# Designing a minibinder against CcmA

The target is cell shape determination protein CcmA, from an unclassified Rhodobacter.

Target sequence: MINVDDSFTVLGTNVTFEANIKSKSGISIIGTLQGDVDATEISASAGSHVQGDIKALIAELHGSVTGNIHAGLVRVFPTAVIDGDIHCASLSVLPGSVLNGKIIIKGDPKEPAFA

Starting binder sequence: SNAAHTLLLFKRLKKFLMKKKERGEEIDPNSIEELEELAEEVIEEFEEDEELGAALSMFSFEEIVTMIHMLAAALGGNFEDEDDDELVFTYRNQ

Nothing here is measured experimentally; all structures and effects on binding are computational predictions.

Step 1. We begin with A3->I in the binder's first helix, where A3 rests against target A89. Set against the baseline (the best design so far), the variant is predicted to be a much weaker binder. No reliable bound arrangement emerges. A branched side chain may need more room than this spot offers.

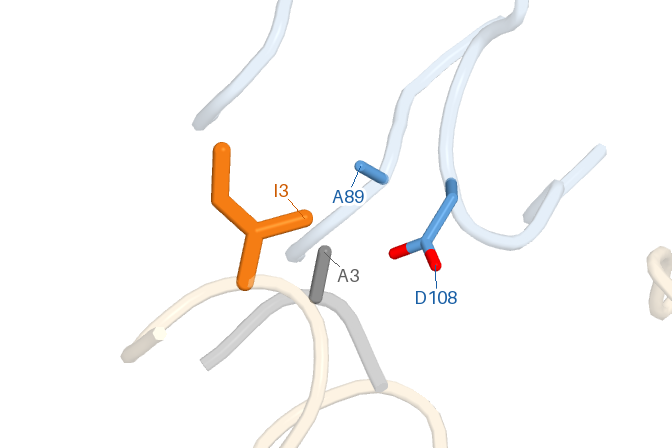
A3->I beside target A89 and D108, with the old side chain gray, the new one orange and target residues blue. In every panel, a dashed line is a polar contact in that particular model; the text goes by what most predictions agree on, which may be fewer bonds.

Step 2. The substitution is D85->W. Binder D85, in a loop, hydrogen-bonds backbone to backbone with target G107. The likely effect is that binding gets much weaker. The complex cannot be modelled with confidence; perhaps the bulky indole disturbs a loop that must lie close to the target.

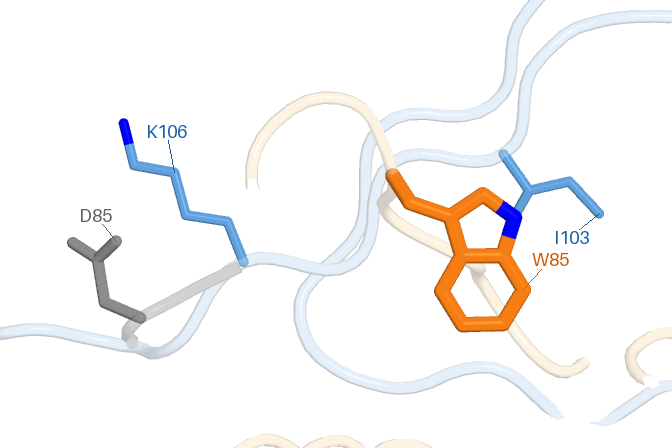
D85->W, laid onto the earlier design's pose, near target I103 and K106.

Step 3. E63->I and L87->W come together. Binder E63, in helix 4, hydrogen-bonds to target S92 and touches L94, while binder L87 pairs its strand backbone with target I105. The pair is predicted to reduce affinity sharply, and the binder's placement becomes uncertain. Isoleucine cannot supply a side-chain hydrogen bond, and tryptophan may crowd the strand pairing, but we cannot separate their effects.

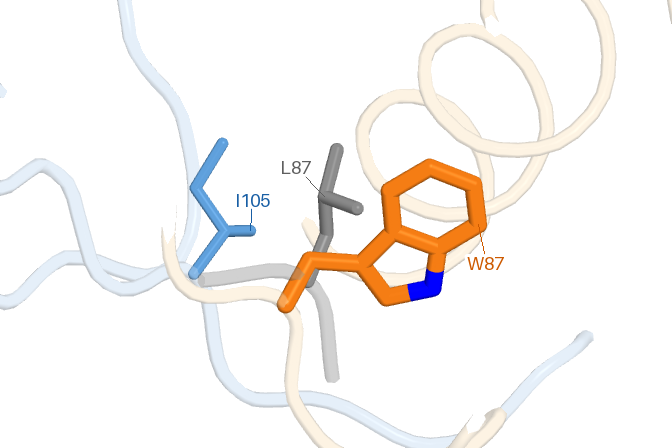
L87->W beside target I105.

Step 4. Next is V88->Y on the binder's strand, where valine lies against target I104. In the prediction, the variant loses much of its affinity. There is no dependable complex to inspect. Compact, beta-branched valine suits a strand, and a long aromatic side chain may fit its neighbours poorly.

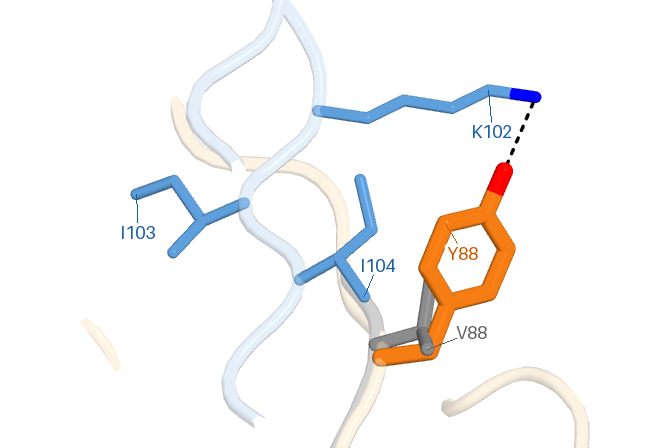
V88->Y with target K102, I103 and I104.

Step 5. In R92->N, the original arginine, further along the binder's strand, only grazes target L99 and N100. The variant is predicted to be a stronger binder and becomes the baseline. N92 sits against target N100 and hydrogen-bonds to the backbone of G101. Binder Y91 also gains contact with target I103, and binder N93 adds a hydrogen bond to the target's L99 backbone. A short amide probably reaches the nearby backbone more readily than a long, flexible arginine.

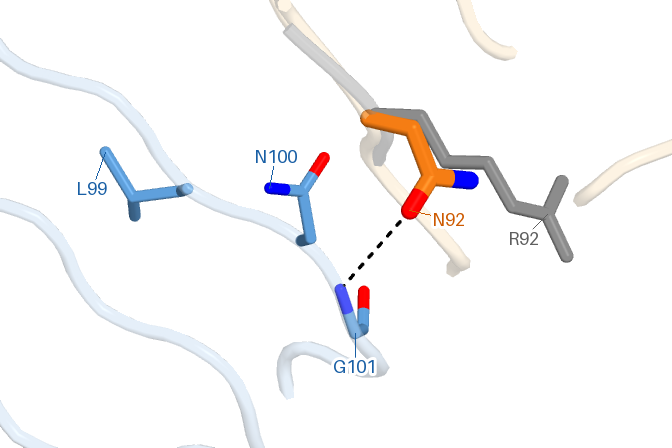
R92->N with target L99, N100 and G101.

Step 6. We combine T6->E and Y91->W. Binder T6 touches and hydrogen-bonds to target S90; binder Y91 lies against target L99 and I103 and pairs its backbone with G101. The likely effect is that binding gets far weaker. No trustworthy pose results. Either the added charge or the larger ring could be responsible.

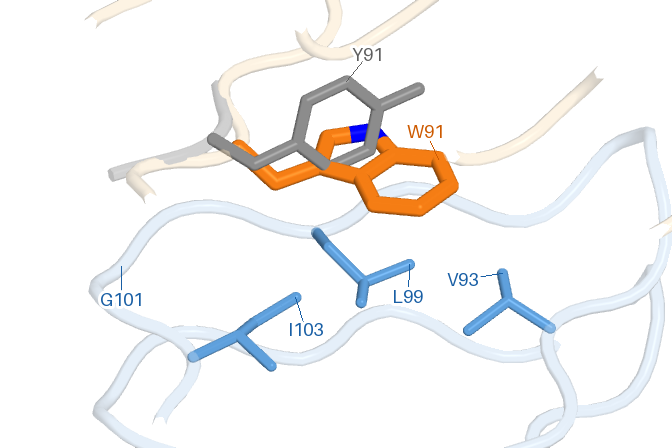
Y91->W among target V93, L99, G101 and I103.

Step 7. S57->G alters a serine in binder helix 3 that has no lasting contact with the target. It is predicted to preserve affinity, and the baseline stays. Glycine makes no steady contact either. Although it tends to destabilize helices, no cost shows at this position outside the interface.

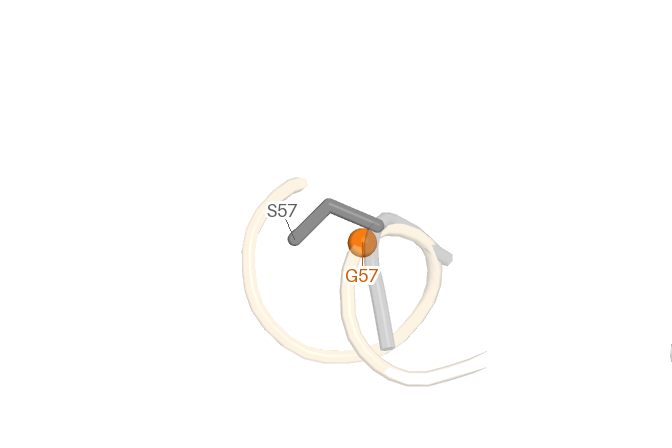
S57->G, with no target residue close enough to draw.

Step 8. F10->D replaces a ring in the binder's first helix that leans on target I105. The variant is expected to lose a great deal of affinity. Its position on the target is left unresolved. The probable cause is that a hydrophobic contact gives way to a carboxylate, which is costly to shield from water.

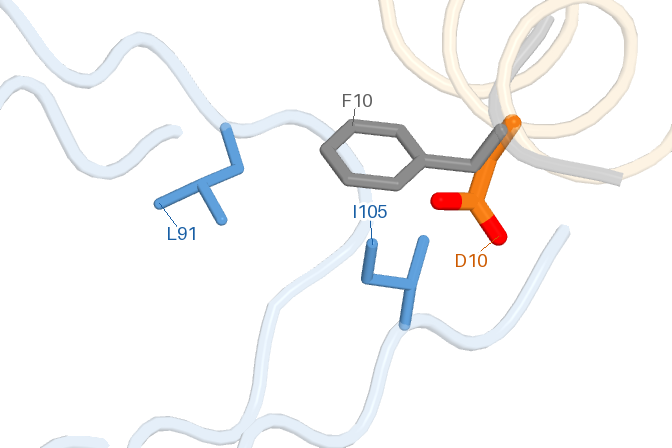
F10->D, laid onto the earlier design's pose, with target L91 and I105.

Step 9. T6->Y is paired with N93->L. Binder T6 hydrogen-bonds to target S90, while binder N93 touches target V98 and hydrogen-bonds to the backbones of S97 and L99. The variant is predicted to be a far weaker binder than the baseline. Y6 contacts target S90 and I105 and bonds to the L91 backbone, but L93 has no steady contact. Binder H69, M70 and V88 find new contacts, while the hydrogen bonds from binder E63 to target S92 and from binder N92 to target G101 disappear. The interface seems to shift at the expense of its polar contacts, and either substitution could be the cause.

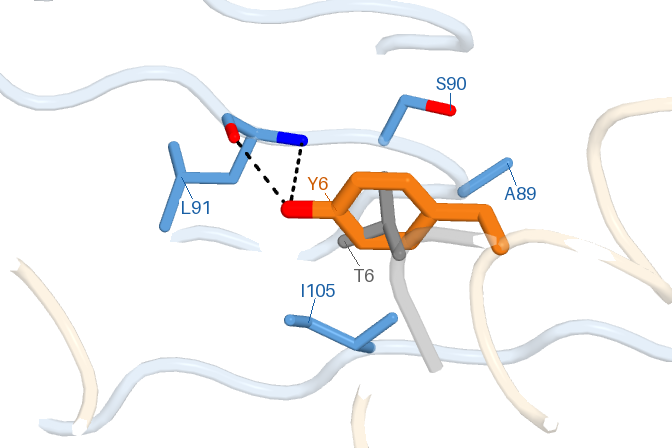
T6->Y with target A89, S90, L91 and I105.

Step 10. The substitution is F59->Y, in a binder loop where phenylalanine just brushes target L91. The likely effect is that binding gets stronger, and Y59 joins the baseline. It hydrogen-bonds to the backbone of target L91. Tyrosine keeps the ring and adds a hydroxyl, which plausibly satisfies a free backbone group with little rearrangement.

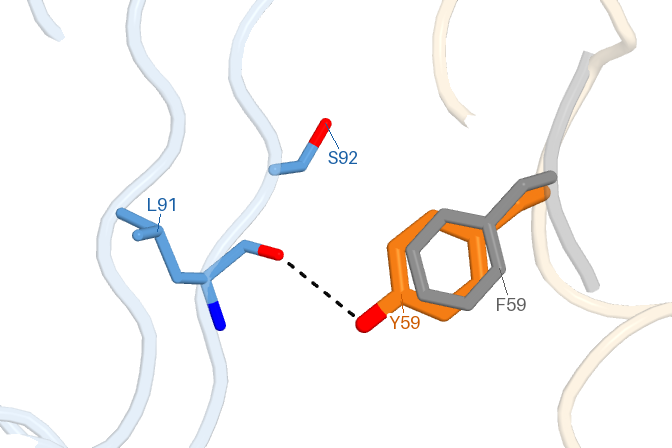
F59->Y beside target L91 and S92.

Step 11. A4->S comes with D85->N. Binder A4 is in marginal contact with target E111, and binder D85 shares a backbone hydrogen bond with target G107. Together they are predicted to enhance affinity, and both are carried forward. S4 makes no lasting contact. N85 keeps the backbone bond, adds a side-chain bond to the target's G107 backbone and settles against that residue. An amide can donate a hydrogen bond where aspartate cannot, and is far smaller than the tryptophan of step 2. This points toward N85, though neither substitution is tested alone.

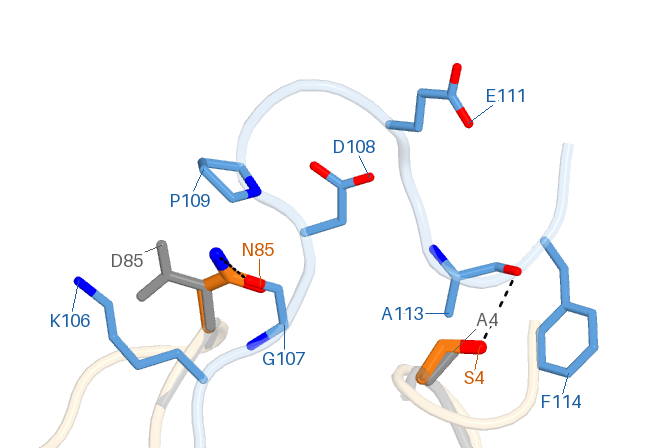
D85->N and A4->S, with target residues including K106, G107, D108 and E111.

Step 12. E62->D shortens a side chain in binder helix 4 that rests on target P95. The variant keeps its predicted affinity, and the baseline retains E62. Aspartate still touches the proline, so the extra length appears unnecessary.

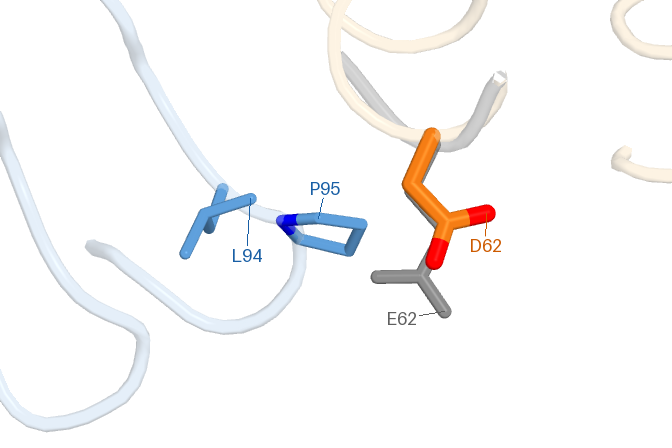
E62->D beside target L94 and P95.

Step 13. N2->P lies at the start of the binder's first helix, where asparagine skims target S90. The variant is predicted to be about equivalent to the baseline and is not adopted. Proline's contact is just as slight, and a helix's first turn generally accommodates it well.

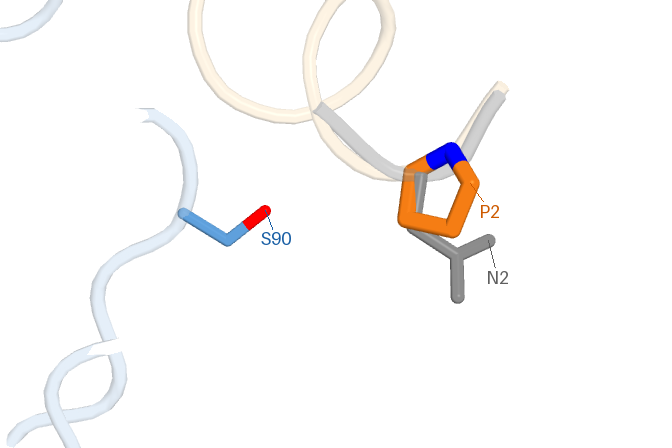
N2->P near target S90.

Step 14. S4->W accompanies E63->S. Binder S4 has no stable target contact, whereas binder E63 hydrogen-bonds to target S92 and touches L94. The likely effect is that binding gets much weaker. W4 merely grazes target D108 and E111, and S63 scarcely reaches target S92 and L94. Binder N85 no longer nestles against target G107, nor binder Y91 against target I103. Serine may be too short to replace glutamate, which would fit step 3, but both steps include a second substitution.

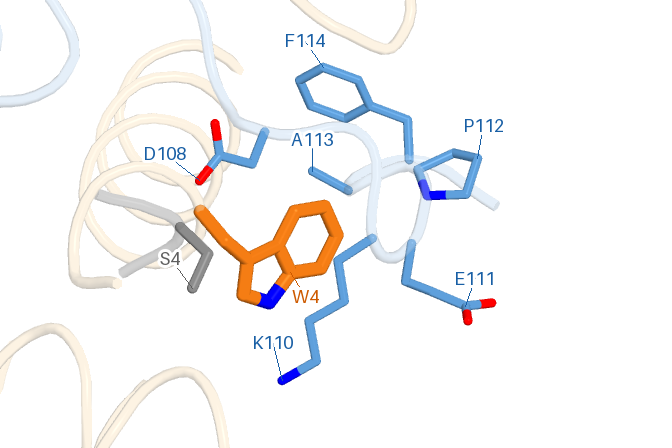
S4->W near target D108, K110, E111 and neighbouring residues.

Step 15. N93->A trims the binder residue that touches target V98 and hydrogen-bonds to the S97 and L99 backbones. It is predicted to preserve affinity, so the baseline stands. The side-chain bonds go, as does binder Y91's contact with target I103. Yet A93 still touches target V98, pairs with L99 and bonds through its backbone to N100. The backbone seems to do the main work here, so losing the amide is unlikely by itself to explain step 9.

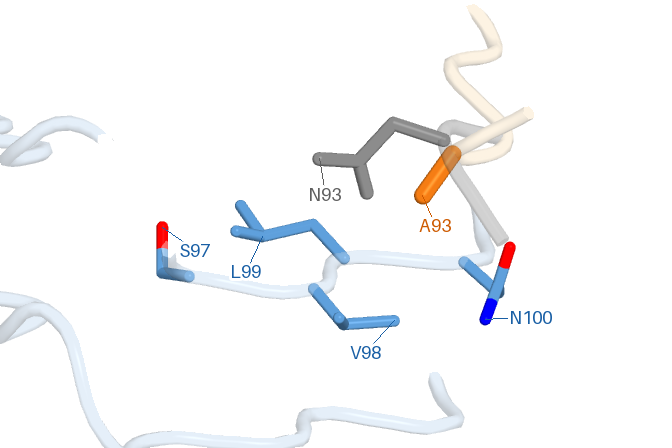
N93->A with target S97, V98, L99 and N100.

Step 16. L7->Q changes a leucine in the binder's first helix that sits against target I105. The variant loses much of its predicted affinity. Q7 still touches target I105 and even hydrogen-bonds to its backbone, while binder N85 loses its close fit against target G107. The new bond probably cannot repay the cost of placing a polar group in a hydrophobic patch.

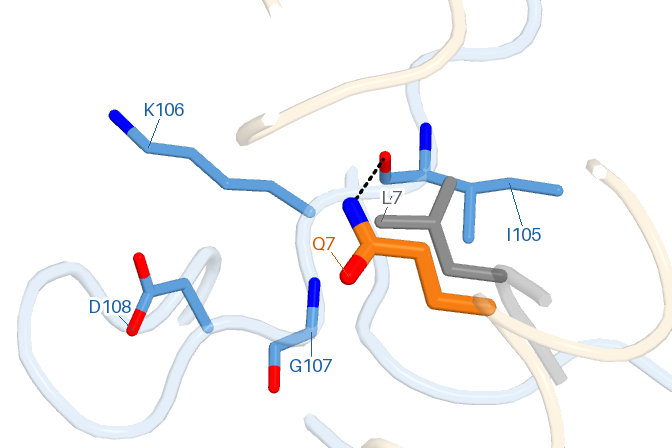
L7->Q with target I105, K106, G107 and D108.

The best design overall is the baseline from step 11, carrying A4->S, F59->Y, D85->N and R92->N. It is predicted to bind far more strongly than the starting design, with a confidently modelled interface.

Final binder sequence: SNASHTLLLFKRLKKFLMKKKERGEEIDPNSIEELEELAEEVIEEFEEDEELGAALSMYSFEEIVTMIHMLAAALGGNFEDEDDNELVFTYNNQ

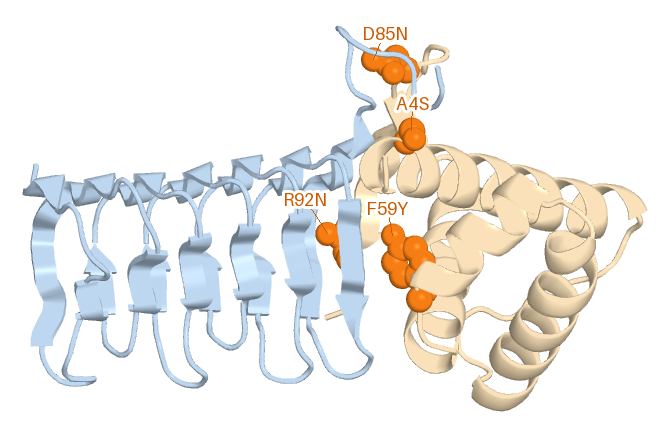
The final complex, with the target pale blue, the binder pale orange and side chains that differ from the start as orange spheres.

What does CcmA want from a binder? The predictions favor a strand that pairs through its backbone, with binder positions 85, 87, 89, 91 and 93 meeting target G107, I105, I103, G101 and L99. They favor hydrophobic cover for the target's nonpolar side chains: binder L7 and F10 on target I105, a compact V88 on I104, and F89 and Y91 on I103. Binder T66 and M70 on target V93, and the salt bridge from binder E80 to target K102, also contribute contacts but go untested.

The predicted gains accompany polar groups that reach the target's backbone without much added bulk: binder N92 to target G101, Y59 to L91 and, less certainly, N85 to G107. Binder T6 and E63, which hydrogen-bond to target S90 and S92, seem worth keeping, though they change only in paired substitutions. Binder positions 2, 57, 62 and 93 tolerate proline, glycine, aspartate and alanine, respectively. The predictions argue against polar or charged side chains at binder positions 7 and 10, and against extra bulk at 3, 85 and 88, and possibly at 87 and 91.